# Reading mutations in a minibinder against holo-[acyl-carrier-protein] synthase

The target is holo-[acyl-carrier-protein] synthase from Campylobacterales.

Target sequence: MVGCDIVACSRIEKIYNRHKTFFLDKFLSKKEQTYIKNSNTLAGFWAIKEAASKALGVGISKECSFFDIIISKDDKNAPYIDFSQKVIKNFNIKSSSVSMAHDGGFAIAIVTIETLSKDNLA

Starting binder sequence: SYMDEFIENFMKSLKNRGVKKKAIKKLKKKLEKLAKMYDYENDPRADLELFELLEKEGTEVLQKHLESN

Folding the sequences together gives this model.
């Protein structure tokens, strides 16, 4: 399953400048906020969470909120995602991957999710 | 304008990700038409609404491309 999202960094910057932490608190945990160095990173995290929800086929919704998608950094400072136990169970998530890049004033995120087949480990 | 630069960079990035030239040309014409319908230079609300529409249109094209490959 694959989802993508494209976000203008300037749009995110304008929203952040107006609302500050009220905007951050709507889609990022306090831990996730510690990764935010600038508006480009912020736009990237928005794009990642939107892309992940689309890869699940539901978008940001009751089934998958912004807080059901958890962004972290690995040992090499690359972003990766995980999901809440609710979402892992409900969607049978085995693994996921994220590709995120900034280009020309926008962030592009692509998320791929692998699900468990019912025949695995029977 | 900053909107024209955004649209050009957007098309270039989609092309670099393998979106076909015909789809790029069709999308670019659509986005340029949408941009003419909004007073984004003088109305901050129109500016934000326009960016959101451009993002949605480009995302749909990229999503279809990824699903085809």
């Amino acid at each position: 399953m694959v989802g993508c999202d494209i976000v203008a960094c300037s749009r995110i910057e304008k929203i952040y400048n107006r609302h500050k932490t009220f905007f951050l608190d709507k889609f990022l945990s306090k831990k996730e906020q510690t990764y935010i160095k600038n508006s480009n990173t912020l736009a990237g995290f928005w794009a990642i969470k939107e892309a992940a929800s689309k890869a699940l086929g539901v978008g940001i919704s009751k089934e998958c909120s912004f807080f059901d998608i958890i962004i972290s950094k690995d040992d090499k400072n690359a972003p990766y995602i995980d999901f809440s136990q609710k979402v892992i169970k409900n969607f049978n998530i085995k693994s996921s991957s994220v590709s995120m890049a900034h280009d020309g004033g926008f962030a592009i995120a692509i998320v791929t999710i692998e699900t468990l087949s019912k025949d695995n480990l029977a | 304008s900053y909107m024209d630069e955004f649209i050009e960079n957007f098309m270039k990035s989609l092309k670099n990700r393998g979106v076909k030239k015909k789809a790029i040309k069709k999308l670019k014409k659509k986005l340029e038409k949408l941009a003419k319908m909004y007073d984004y230079e003088n109305d901050p609300r129109a500016d934000l609404e326009l960016f959101e529409l451009l993002e949605k249109e480009g995302t749909e094209v990229l999503q279809k491309h990824l699903e085809s490959n």

All structures and outcomes here are computed predictions, with no laboratory measurement behind them.

## 1. E55W

What happens when E55, a glutamate in the binder's third helix, becomes tryptophan?

Result: The variant is predicted to bind far worse than the starting design, which remains the current lead. E55 forms a salt bridge with target R11, hydrogen-bonds to the backbone of A8, and lies against I6, V7 and A8. With tryptophan the binder cannot be placed reliably, probably because a bulky, neutral ring cannot do the carboxylate's polar work.

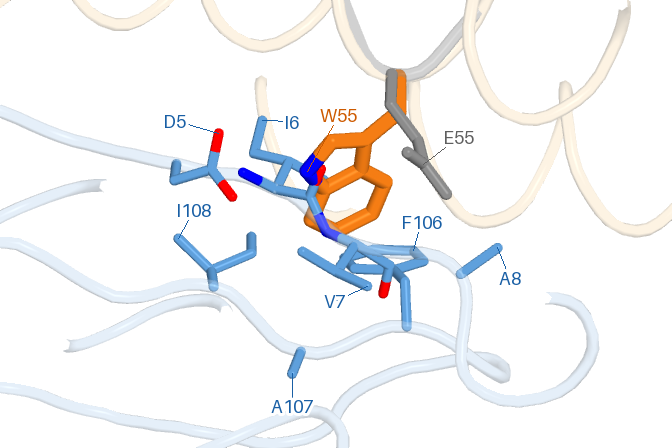
E55W laid onto the earlier design's pose, with the old side chain gray, the new one orange, and target residues including I6, V7 and A8 blue. In every panel, a dashed line is a polar contact in that particular model; the discussion ignores those that don't recur across predictions.

## 2. E55K

Lysine is flexible and charged like glutamate, but positive. How does E55K fare?

Result: It scores far below the current lead, and its position on the target is uncertain. In the original arrangement, lysine would bring a like charge toward target R11 and could not accept a hydrogen bond from the A8 backbone, which plausibly explains the loss.

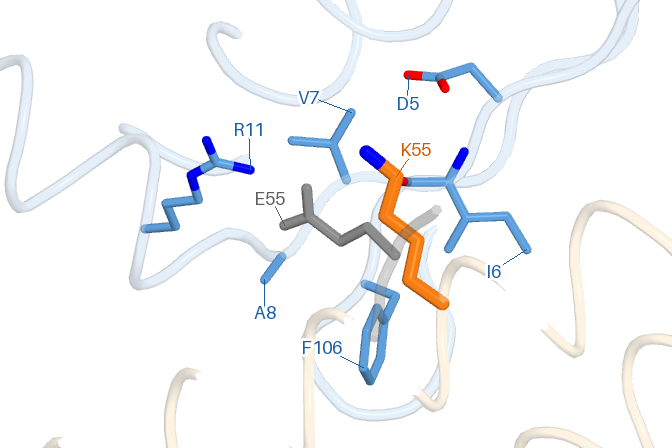
E55K with target residues including V7, A8 and R11.

## 3. T59R

One helical turn along, what follows from replacing a small threonine with a long arginine in T59R?

Result: This mutation is expected to hurt. T59 touches target C4 and hydrogen-bonds to the backbone of I6. Arginine keeps no consistent contact, and the binder sits differently, suggesting that the original fit depends on a short side chain close to this strand.

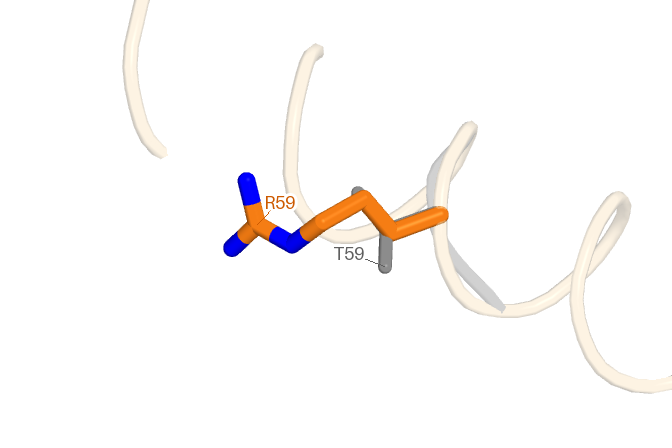
T59R with the old binder laid onto the new pose and no target residue near enough to draw.

## 4. F51V

Also in the third helix, F51V trades an aromatic ring for a small branched side chain. Does it matter?

Result: The variant scores about level with the current lead and is not kept. F51 rests against target A8 and R11, whereas valine reaches only R11. Elsewhere, binder S13 gains a hydrogen bond to the backbone of target D103. The ring appears dispensable.

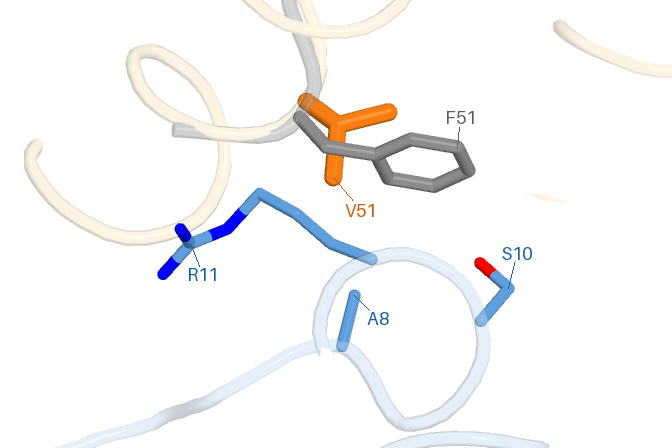
F51V beside target A8, S10 and R11.

## 5. R17Y

Turning to the binder's first helix, what does R17Y do by exchanging a positive charge for an aromatic ring?

Result: The variant is predicted to bind better and becomes the current lead. Arginine touches target I108, while tyrosine covers I110 as well. These strand isoleucines offer a nonpolar surface, which likely suits a broad ring better than a charged group.

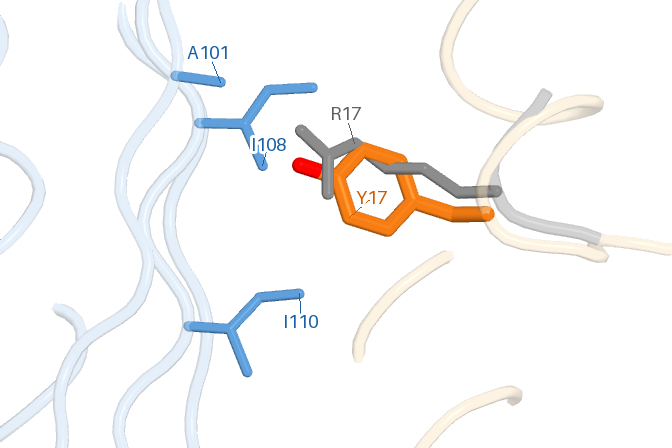
R17Y with target A101, I108 and I110.

## 6. S13I

With Y17 in place, S13I turns a small polar residue one turn earlier into a hydrophobic one. Which way does the prediction move?

Result: S13I scores above the current lead and is carried forward alongside R17Y. Serine hydrogen-bonds to target D103 and touches F106. Isoleucine gives up that bond but nestles against D103, F106 and I108, and the wider nonpolar contact seems to outweigh the loss.

Other contacts shift too. Binder N9 gains a hydrogen bond to the backbone of target G104, while binder F51 and E55 lose touch with target A8 and I6, respectively.

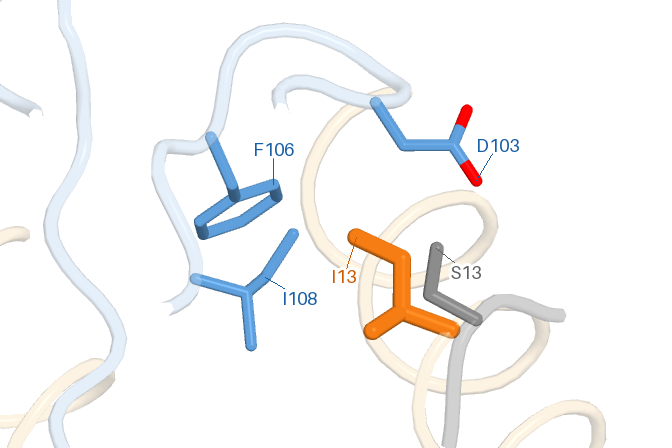
S13I among target D103, F106 and I108.

## 7. Q63D

Late in the third helix, Q63D swaps an amide for a shorter acid. What would you expect?

Result: Predicted binding is far worse. Q63 hydrogen-bonds to the backbone of target V2 and C4 and lies along G3 and C4. Aspartate retains only packing against C4. Glutamine can both donate and accept hydrogen bonds, so aspartate's lack of a donor and shorter reach are likely causes.

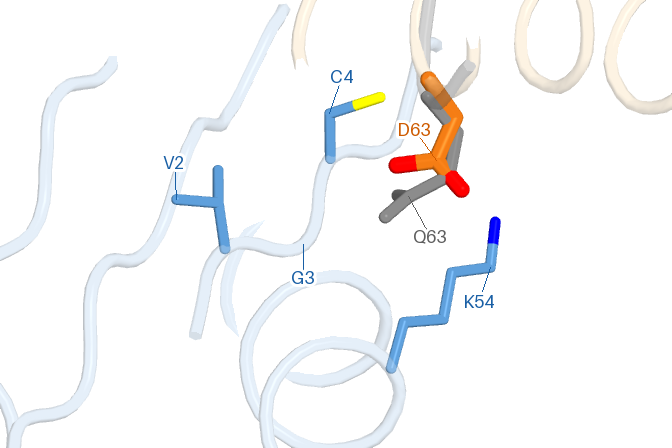
Q63D with target V2, G3, C4 and K54.

## 8. T59E

How does binder position 59 respond to a negative charge, in T59E?

Result: The mutation is expected to hurt badly. In the current lead, T59 contacts target C4 and D5 and hydrogen-bonds to the I6 backbone. Glutamate keeps a bond to that backbone, packs against D5 and I6, and adds a salt bridge with target K54. However, it loses C4 and puts its charge beside the negative D5, a repulsion that may cost more than the bridge returns.

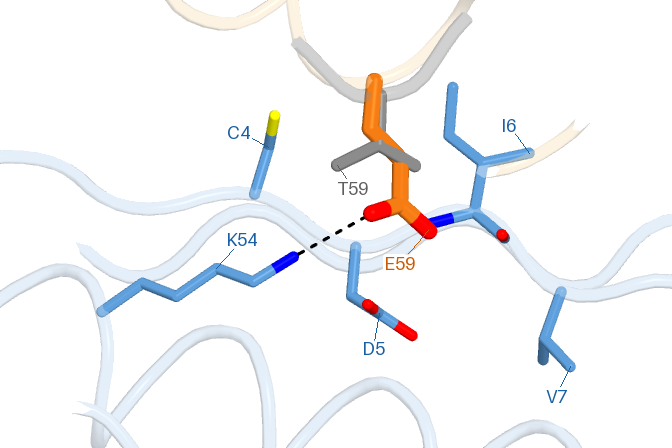
T59E with target residues including C4, D5, I6 and K54.

## 9. E67I

Near the binder's C-terminus, what comes of making a glutamate hydrophobic with E67I?

Result: Predicted binding is essentially unchanged, and the current lead stays. Either side chain only grazes target V2, so this position probably lies too far toward the rim for added hydrophobicity to count.

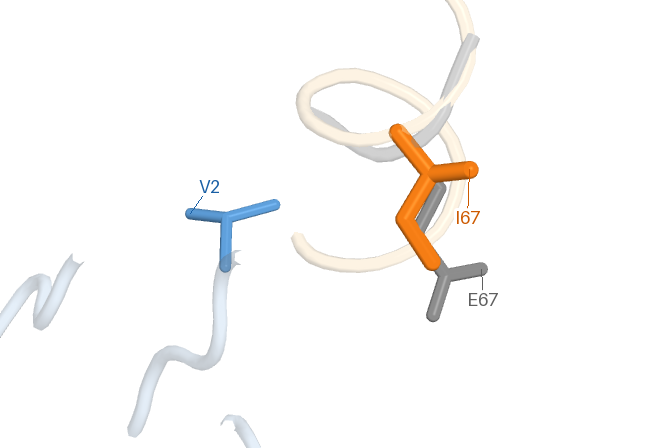
E67I near target V2.

## 10. E55F

Now that the binder carries S13I/R17Y, how does it take E55F, with a ring smaller than tryptophan's?

Result: This variant scores far below the current lead. Here E55 lies against target V7 and R11, still bridging to R11 and bonding to the A8 backbone. Phenylalanine's side chain can supply neither polar interaction, a likely reason that no dependable binding arrangement emerges.

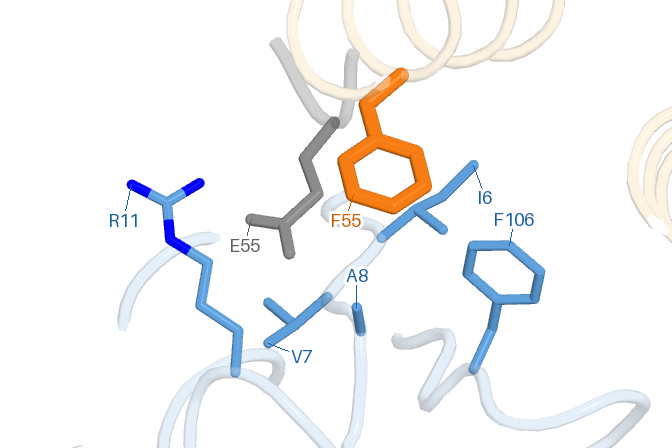
E55F with target I6, V7, A8, R11 and F106.

## 11. E55A

And if the same side chain shrinks to a methyl group, as in E55A?

Result: Alanine is also predicted to bind far worse, with the binder's placement again unresolved. Crowding can hardly explain this one. Large, small and positive replacements all fare badly, pointing to the loss of glutamate's interactions with target R11 and the A8 backbone as the shared cause.

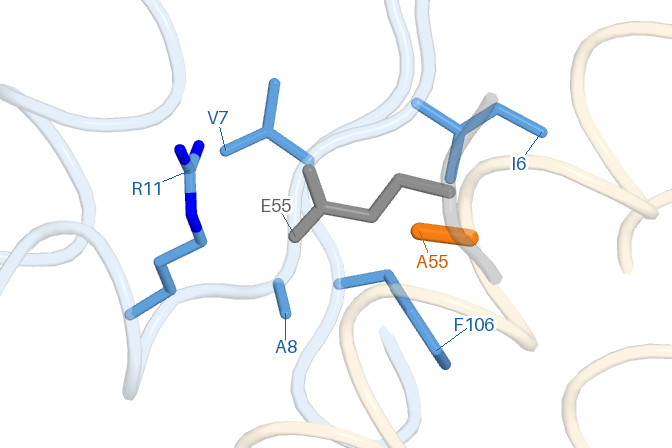
E55A with target residues including V7, A8 and R11.

## 12. F51M

What changes when F51M puts a flexible, unbranched methionine in place of the binder's phenylalanine?

Result: The mutation is expected to help, and S13I/R17Y/F51M becomes the current lead. Old and new side chains both lean on target R11, so the contacts do not explain the gain. Perhaps methionine follows the arginine's hydrocarbon stem more comfortably than a rigid ring or the short valine tried earlier.

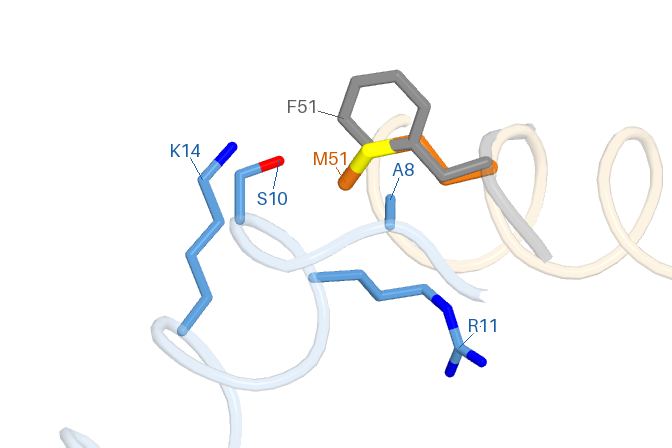
F51M beside target A8, S10, R11 and K14.

## 13. L62Y

In the third helix, L62Y introduces a larger side chain tipped with a hydroxyl. How does it compare?

Result: It scores far below the current lead. L62 sits against target C4 and I6, whereas tyrosine finds no lasting partner. The first helix is affected too: binder N9 loses its hydrogen bond and packing with target G104, and binder Y17 loses target I110. Tyrosine may be too large for the space, displacing the binder.

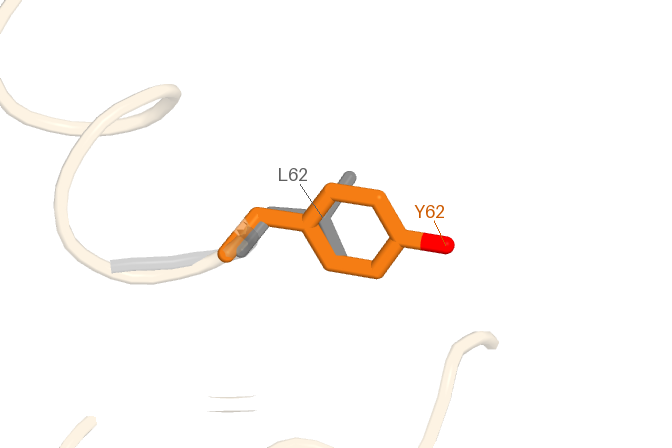
L62Y with the old binder laid onto the new pose, where no target residue is close enough to show.

## 14. Q63V

What if binder Q63 becomes small and nonpolar, through Q63V?

Result: The variant is predicted to bind worse. Valine touches target C4 but loses G3 and the hydrogen bonds to the V2 and C4 backbone. Binder T59 also parts from target D5, and binder L66 from V2 and C4, although binder N16 gains a hydrogen bond to target D103. As with aspartate, the missing amide seems to be the problem.

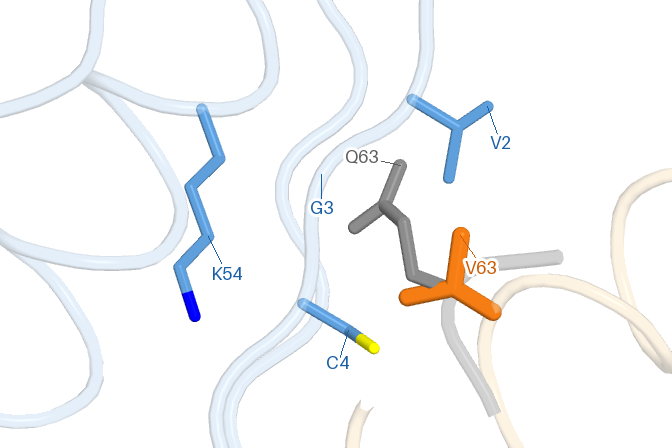
Q63V with target V2, G3, C4 and K54.

## 15. L66P

Toward the end of the third helix, what is the effect of L66P, from leucine to proline?

Result: Proline is expected to hurt severely. L66 fits against target V2, C4 and I110, and the variant yields no trustworthy placement. Proline has less reach and lacks the backbone NH that a helix uses for hydrogen bonding, so lost packing and helix distortion could both contribute.

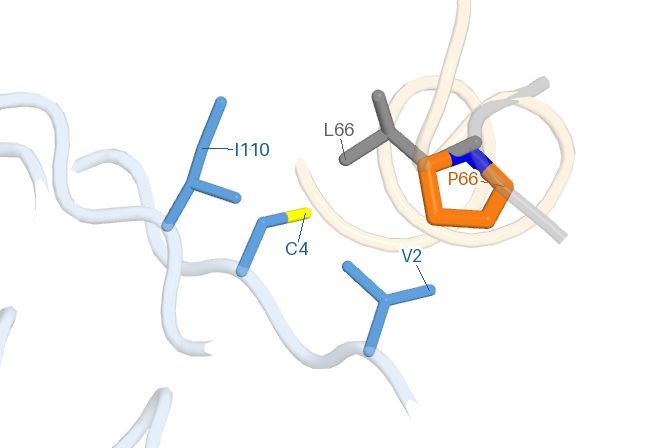
L66P laid onto the earlier design's pose, with target V2, C4 and I110.

## 16. F10M

How does a phenylalanine-to-methionine mutation play out in the first helix, as F10M?

Result: It scores about the same as the current lead and is not adopted. F10 contacts target I6 and F106, while methionine keeps only F106. Binder E55 picks up target I6, and binder T59 and Q63 lose their packing with target D5 and G3, respectively. Another sizeable hydrophobic residue apparently suffices here.

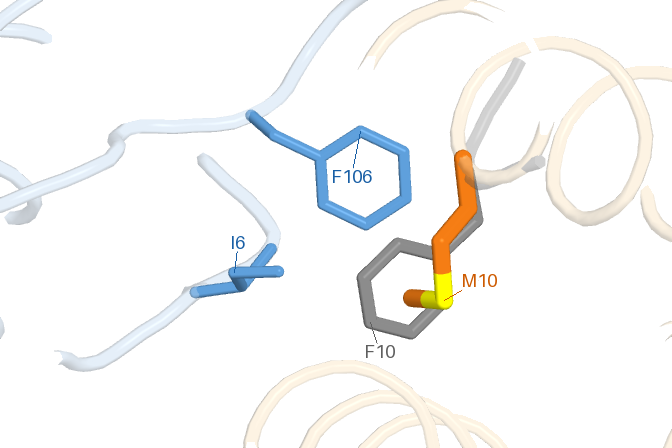
F10M with target I6 and F106.

## 17. L48V

Early in the third helix, L48V shortens a hydrophobic side chain by one carbon. What follows?

Result: The mutation is expected to make little difference, so leucine stays. Either residue rests against R11 and K14 on the target's helix, and that preserved contact may be why the change is tolerated.

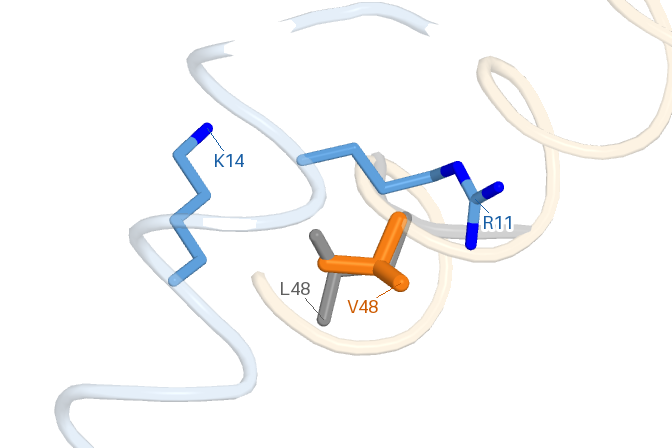
L48V beside target R11 and K14.

## 18. I13N

I13N gives the first helix a polar side chain of roughly isoleucine's size. How does this variant rank?

Result: It is predicted to bind far worse. I13 lies against target D103, F106 and I108, but with asparagine the binder's location is uncertain. Serine and asparagine both score below isoleucine, suggesting that this patch favors nonpolar cover despite the nearby aspartate.

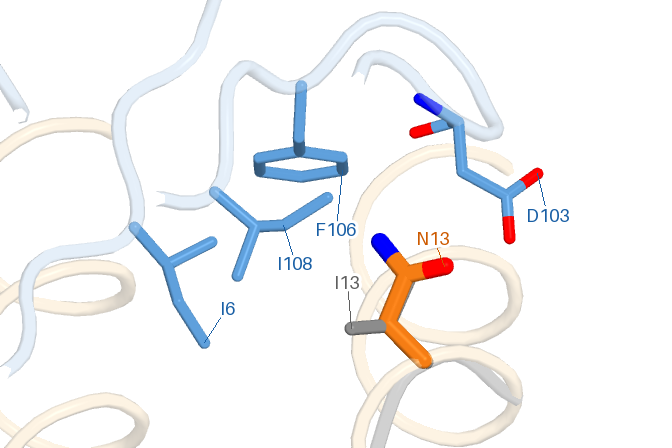
I13N laid onto the earlier design's pose, with target I6, D103, F106 and I108.

## 19. T59R

What does T59R do in a binder that now carries S13I/R17Y/F51M?

Result: Once again it scores below the current lead. This time arginine contacts target C4, D5 and K54 and forms a salt bridge with D5, but it sits near K54's positive charge and loses threonine's hydrogen bond to the I6 backbone. This mirrors T59E: with D5 and K54 both within reach, either charge seems to meet repulsion along with attraction.

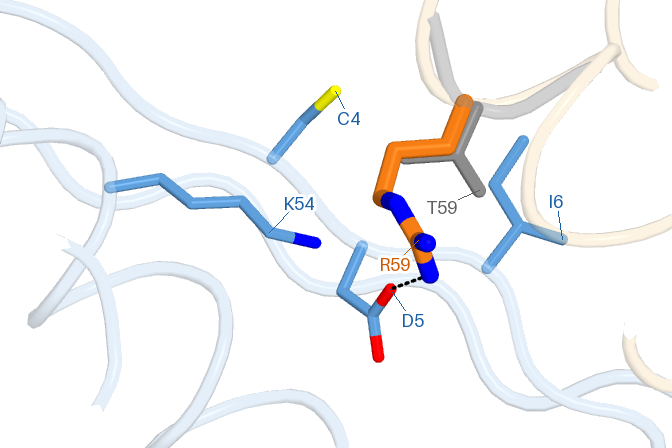
T59R with target C4, D5, I6 and K54.

## What this target wants from a binder

The best design overall carries S13I/R17Y/F51M. It is predicted to bind far better than the start, and its interface is modelled with confidence.

Final binder sequence: SYMDEFIENFMKILKNYGVKKKAIKKLKKKLEKLAKMYDYENDPRADLELMELLEKEGTEVLQKHLESN

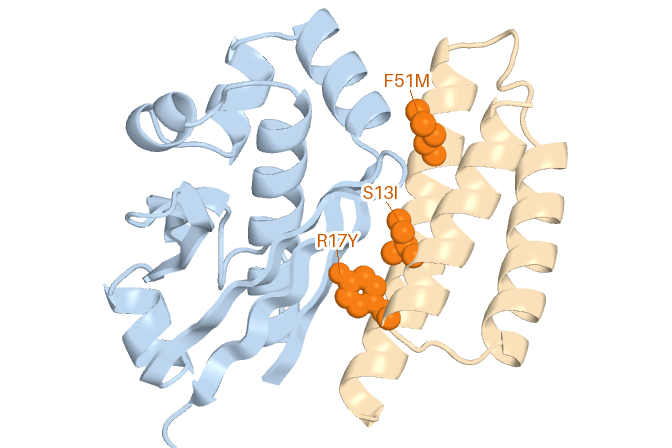
The whole final complex, with the target pale blue, the binder pale orange, and the side chains that differ from the start as orange spheres.

The predictions favor specific polar residues along the binder's third helix, facing the target strand from V2 to A8. E55 supplies a carboxylate for the A8 backbone and nearby R11, T59 a small neutral hydroxyl for the I6 backbone, and Q63 an amide for the backbone of V2 and C4. Every replacement tried at these positions is expected to hurt.

Around them, the predictions favor hydrophobic packing. Binder I13 and Y17 provide a branched side chain and an aromatic ring over target F106, I108 and I110, while binder L62 and L66 cover target V2, C4, I6 and I110. Against target R11, methionine scores best of the residues tried at binder position 51. Binder positions 10, 48 and 67 look more forgiving, though each is tested with only one substitution.

The changes to avoid, by these predictions, are removing the acid at binder position 55 or the amide at 63, placing a long side chain of either charge at 59, making 13 polar, and introducing a bulky ring at 62 or proline at 66.